# Interface substitutions in a minibinder against a bacterial DNA repair methyltransferase

The starting design is a 72-residue minibinder that lays two helices against a bacterial methylated-DNA--protein-cysteine methyltransferase.

Target sequence: MPHFNSELFRQEVINIVSQIPRGRVLTYGQIARLAGHPLHARHVGNALHGLSDEAIPCHRVVNSAGRLAPNWPEQRQLLESEGVLFKPNGNVDLKQAQWEITAFSEP

Starting design: SETLRKDLQIAEGSLTDVQEDLQEVKILIEEYEKSGSEEDKKEVQEAIEDAESEYSALKINIEDVKENLAKQ

Structure prediction before any mutation:
């Protein structure tokens, strides 16, 4: 495991989230793994906390079932406006929307 | 079918996430056992809650496999 530095982790999270295409999502676990710290998925939300969705597309981050962030009612509408589909249970349809990154897949 | 295979792939990702969450819980428990601090206790509690949430996500993703199989 790489040595964990919270400032570098936050910068990597921001860099990854900034690149999620319109109409696609990533999960917290995917982001943590892409940032080189697979055991730090719960810190992804902390790294994004307080950032404006106008600055980076935080609304494109969901959990591994496609569940949206609690206490953020606008997130669904933002994703729907981008063409993201939802399951009847209110979660994102990850089969349709999950970004399958080849450019960030590193051994 | 391709749809069923994708459902299973998503569920397998959730399983990996549960395993990683439990490994984090183990590490945080060891830290709390050394410190006894309320801060470390709270970190353990939050990590357990995240593991429970991820386990719920895994159950949902498995249910999707079952439901899509039933549609065949």

None of these binders has been made or tested; both structures and binding effects are predicted.

Helix 1 runs from the target's L94 and K95, past R33, to P38 and L39. Helix 2 brings acidic side chains to the target's R42, then continues past S64 and A65 to K87. Each step makes one substitution in the best design so far and is compared with that design.

## 1. I60W

The predicted outcome of I60W is a loss of binding. On helix 2, I60 rests against the target's A65. The tryptophan variant cannot be placed reliably on the target, so crowding by the larger ring is only a possible explanation. I60 stays.

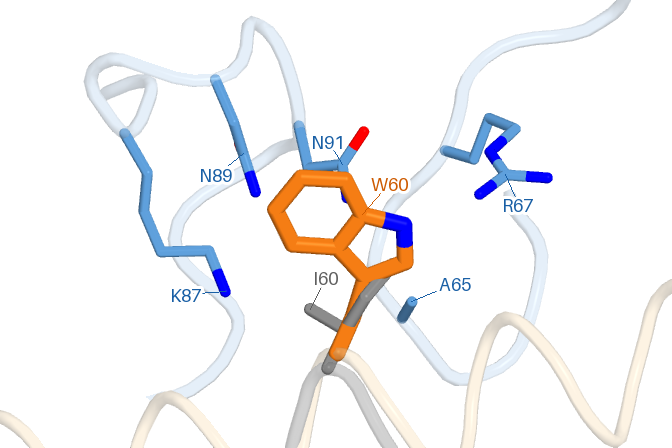
I60W, with the old side chain gray, the new one orange, and target residues A65, R67, K87, N89 and N91 blue. Throughout, dashed lines are the polar contacts of just the one model drawn; the text goes by what most predictions agree on, which may be fewer bonds.

## 2. D7Q

The binder with D7Q is expected to bind less avidly than the starting design. D7, on helix 1, lies against the target's K95 and forms a salt bridge with it. The variant's contacts are uncertain, but a neutral amide cannot supply that charge pairing, which may explain the loss. D7 is kept.

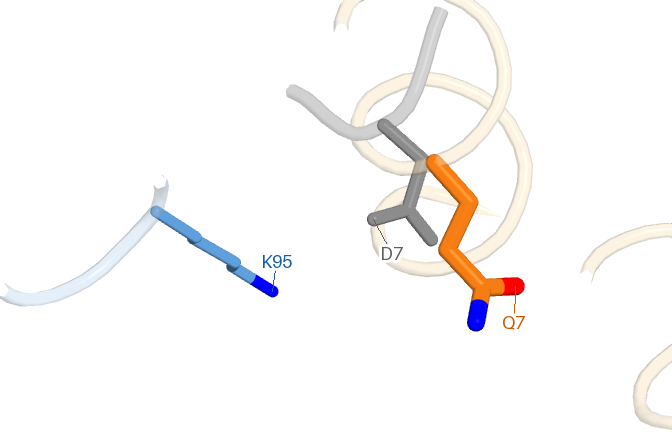
D7Q beside the target's K95.

## 3. N61S

With N61S, predicted binding appears greatly diminished. N61, on helix 2, hydrogen-bonds to the backbone of the target's S64 and contacts A65. Serine may be too short to do the same, although no dependable model of this complex is available. The substitution is dropped.

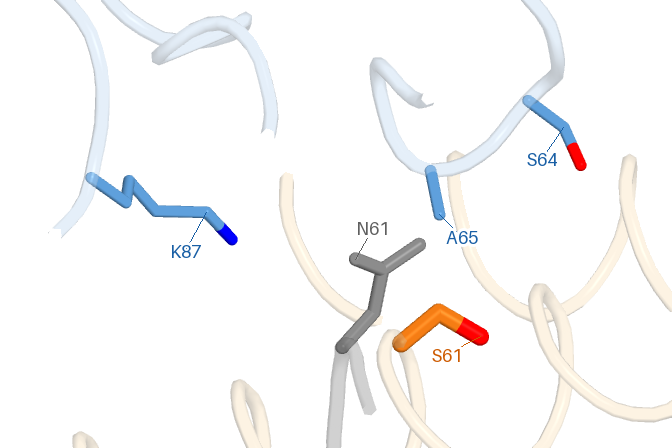
N61S with target residues S64, A65 and K87.

## 4. E20Y

If tested, E20Y is predicted to come out ahead of the starting design. On helix 1, E20 forms a salt bridge with the target's R33 and lies against P38 and L39. Tyrosine gives up the bridge and rests against all three residues. Its ring probably suits the nonpolar proline and leucine better than a carboxylate does. E20Y is carried forward.

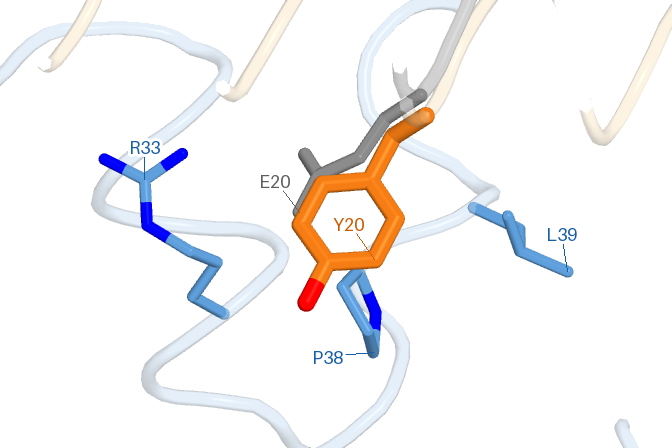
E20Y with target residues R33, P38 and L39.

## 5. A47D

A47D weakens predicted binding. A47, on helix 2, only grazes the target's R42. Aspartate forms a salt bridge with that arginine, but the binder's E24 loses its own. The added acid may simply compete for a partner that is already well supplied, while repelling its acidic neighbours. A47 remains.

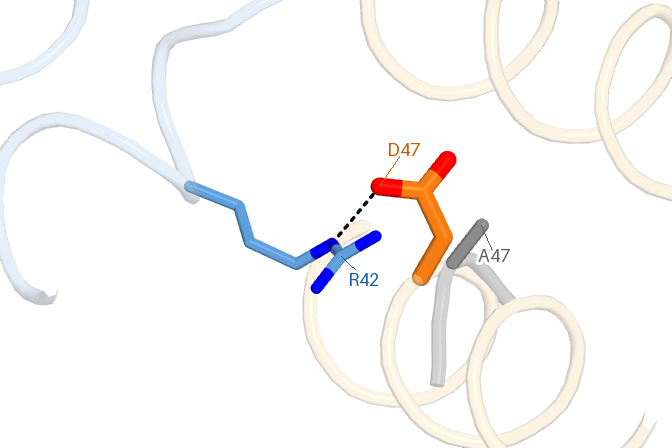
A47D beside the target's R42.

## 6. I60K

What I60K does, in the model, is sharply reduce binding. It replaces the branched nonpolar side chain that meets the target's A65, and the variant has no reliable binding geometry. A positive charge near the target's K87 could be unfavourable, but this is conjecture. I60 is retained.

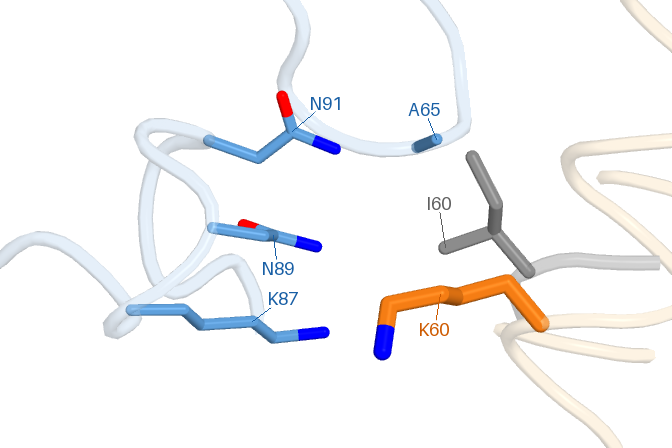
I60K with target residues A65, K87, N89 and N91.

## 7. I60W

The computed outcome of I60W, now in the design carrying Y20, is a large loss of binding. Again, what replaces isoleucine's contact with the target's A65 cannot be established. Together, the tryptophan and lysine results suggest that this site prefers a compact nonpolar side chain. I60 stays.

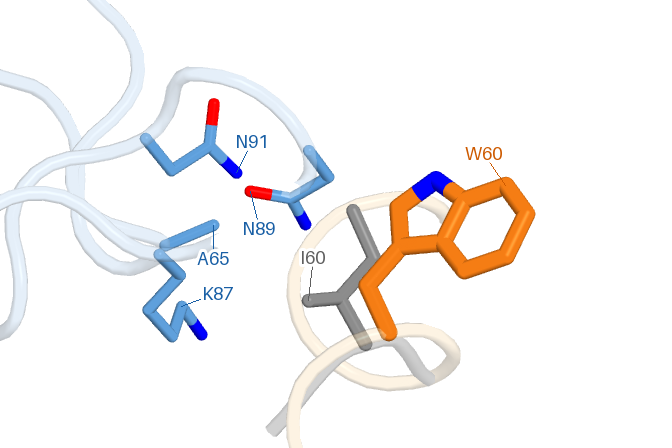
I60W with target residues A65, K87, N89 and N91.

## 8. G13Q

The binder with G13Q is expected to bind more avidly than the best design so far. G13, on helix 1, makes no lasting contact with the target, whereas glutamine reaches the target's Q98 and hydrogen-bonds to it. Replacing a flexible glycine may also steady the helix. G13Q is carried forward with E20Y.

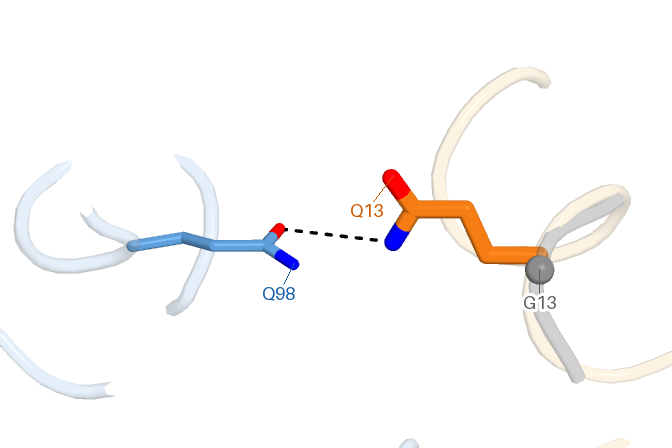
G13Q beside the target's Q98.

## 9. D7Y

In the presence of D7Y, modelled binding appears diminished. Tyrosine still lies against the target's K95, but the salt bridge is gone. Elsewhere, the binder's K6 pairs with the target's E100 and the binder's A57 settles against the target's A65, apparently without compensating. As with D7Q, the missing charge is the likely cause. D7 is kept.

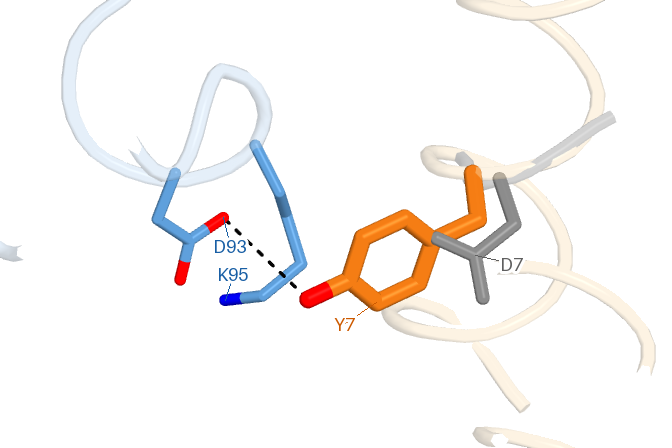
D7Y with target residues D93 and K95.

## 10. A57D

If tested, A57D is predicted to fall behind the best design so far. In that design, A57 on helix 2 only brushes the target's N63, S64 and A65. Aspartate hydrogen-bonds to N63, contacts A65 and forms a salt bridge with the target's R67. However, the binder's S14 loses its hydrogen bond to S64, and its I60 loses contact with A65. The new interactions seem to displace more useful ones. A57 remains.

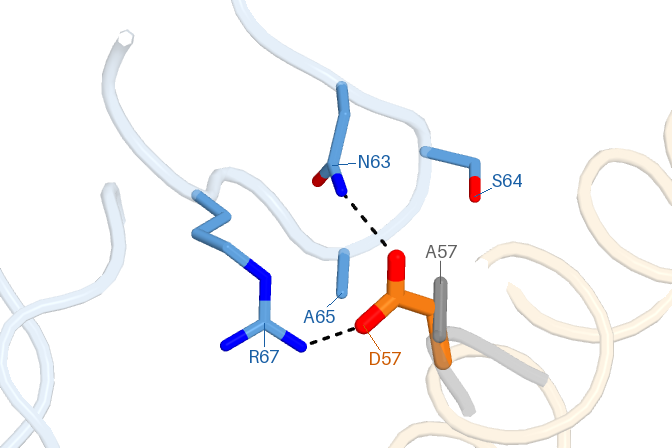
A57D with target residues N63, S64, A65 and R67.

## 11. E46D

E46D has no real effect on predicted binding. On helix 2, E46 forms a salt bridge with the target's R42, which the shorter aspartate scarcely reaches. This bridge seems dispensable, perhaps because other acids also engage the arginine. With nothing gained, E46 stays.

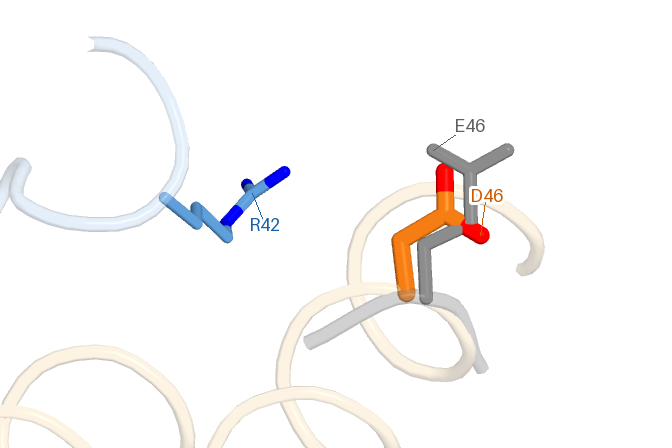
E46D beside the target's R42.

## 12. E43D

The modelled effect of E43D is to reduce binding. The same shortening, one turn earlier on helix 2, again leaves only a glancing contact in place of a salt bridge to the target's R42. This time the binder's E24 also stops packing against R42, although its A57 gains contact with the target's A65. E43 may therefore help organise the side chains around the arginine. It is retained.

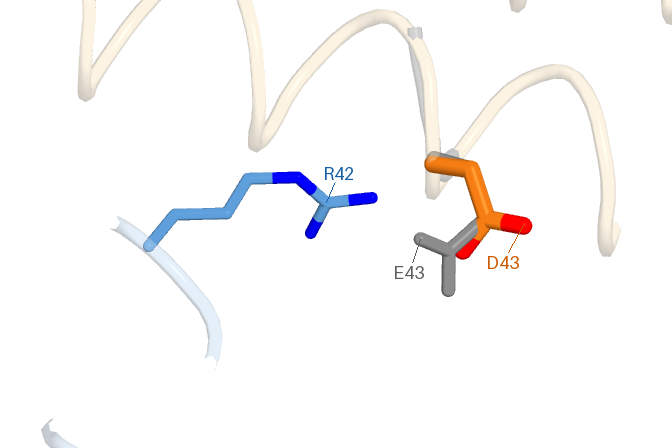
E43D beside the target's R42.

## 13. E54R

The predicted outcome of E54R is a large loss of binding. E54, on helix 2, hydrogen-bonds to the target's S64, while arginine merely skims Y28, G29, A41 and S64. The binder's S14 also loses its bond to S64, and the target's A65 loses contact with the binder's N61 while gaining its A57. The longer, oppositely charged side chain probably unsettles the fit along this loop. E54 is kept.

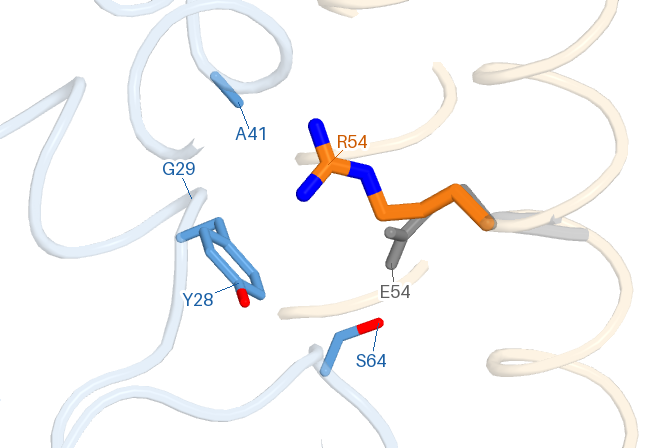
E54R with target residues Y28, G29, A41 and S64.

## 14. D7E

The binder with D7E is expected to bind about as avidly as the best design so far. Glutamate preserves both the packing and the salt bridge with the target's K95. Set beside D7Q and D7Y, this suggests that negative charge matters more here than exact length. D7 stays.

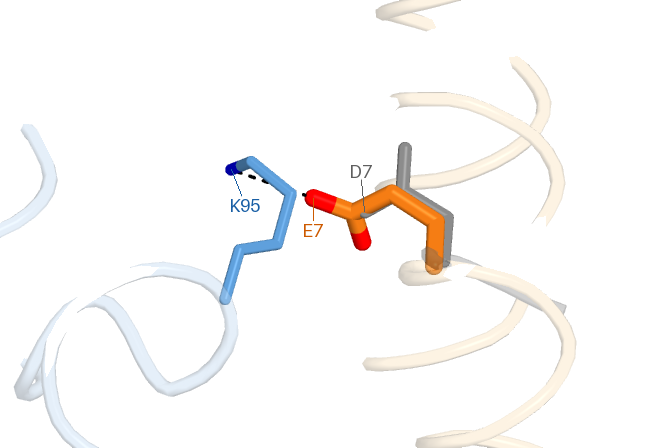
D7E beside the target's K95.

## 15. Y20Q

With Y20Q, computed binding appears diminished. Glutamine keeps contact with the target's P38 and L39, and hydrogen-bonds to R33 where tyrosine rests against it. The binder's A57 also gains contact with the target's A65. Since glutamate and glutamine both trail tyrosine, its advantage probably lies in the broad aromatic surface rather than in neutrality alone. Y20 remains.

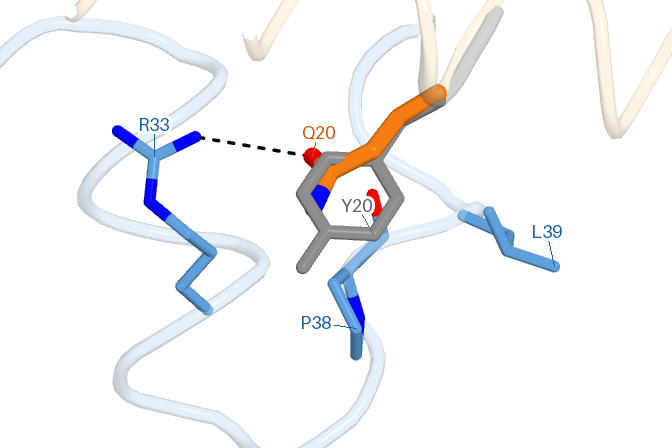
Y20Q with target residues R33, P38 and L39.

## 16. D50F

If tested, D50F is predicted to come out far ahead of the best design so far. D50, on helix 2, lies against the target's R42 without forming a salt bridge. Phenylalanine keeps that contact and extends it to the target's A41, while the binder's A57 settles against the target's A65. The ring plausibly covers the alanine and the arginine's aliphatic stem, and removing a charge may ease repulsion among nearby binder acids. D50F is carried forward.

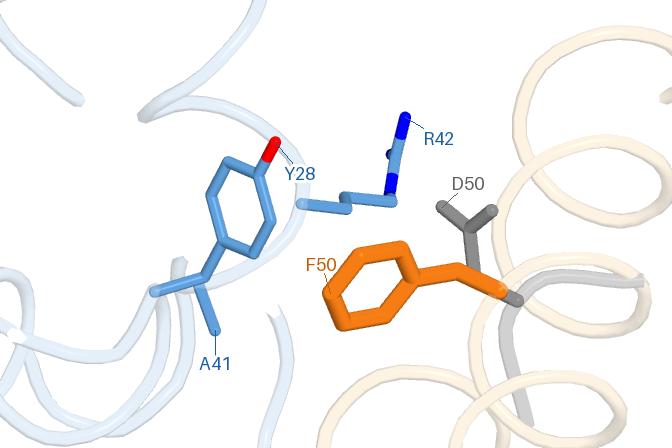
D50F with target residues Y28, A41 and R42.

## The final design and the target's preferences

The best design overall is E20Y/G13Q/D50F, which is predicted to bind far better than the starting design.

Final design: SETLRKDLQIAEQSLTDVQYDLQEVKILIEEYEKSGSEEDKKEVQEAIEFAESEYSALKINIEDVKENLAKQ

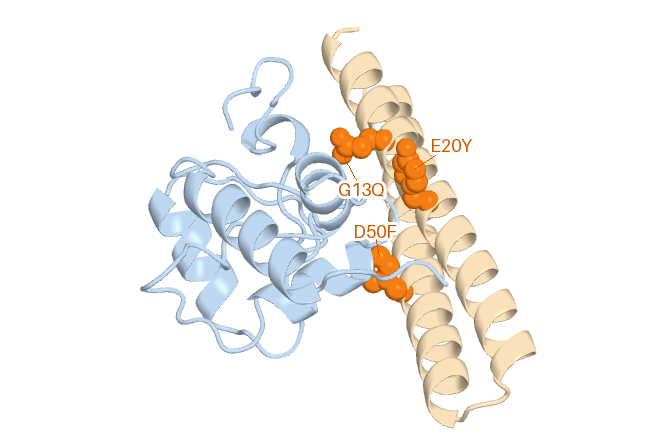
The final complex, with the target pale blue, the binder pale orange, and the side chains of E20Y/G13Q/D50F as orange spheres.

The predictions favour aromatic side chains at binder position 50, against the target's A41 and R42, and at position 20, over its P38 and L39. They also favour glutamine at 13 to reach the target's Q98, either acid at 7 to pair with its K95, and the full length of glutamate at 43 to reach its R42. Position 46 tolerates a shorter acid.

Along the target's S64 and A65, the preferred binder residues are the original ones: E54 and N61 for hydrogen bonding, a small A57 and a compact, nonpolar I60. Changes in this region produce the largest predicted losses.

The predictions argue against removing the charge at binder position 7, shortening 43 or 61, placing a positive charge at 54 or 60, or enlarging 60 to tryptophan. They also disfavour aspartate at 47 or 57, where a new salt bridge comes at the expense of existing contacts.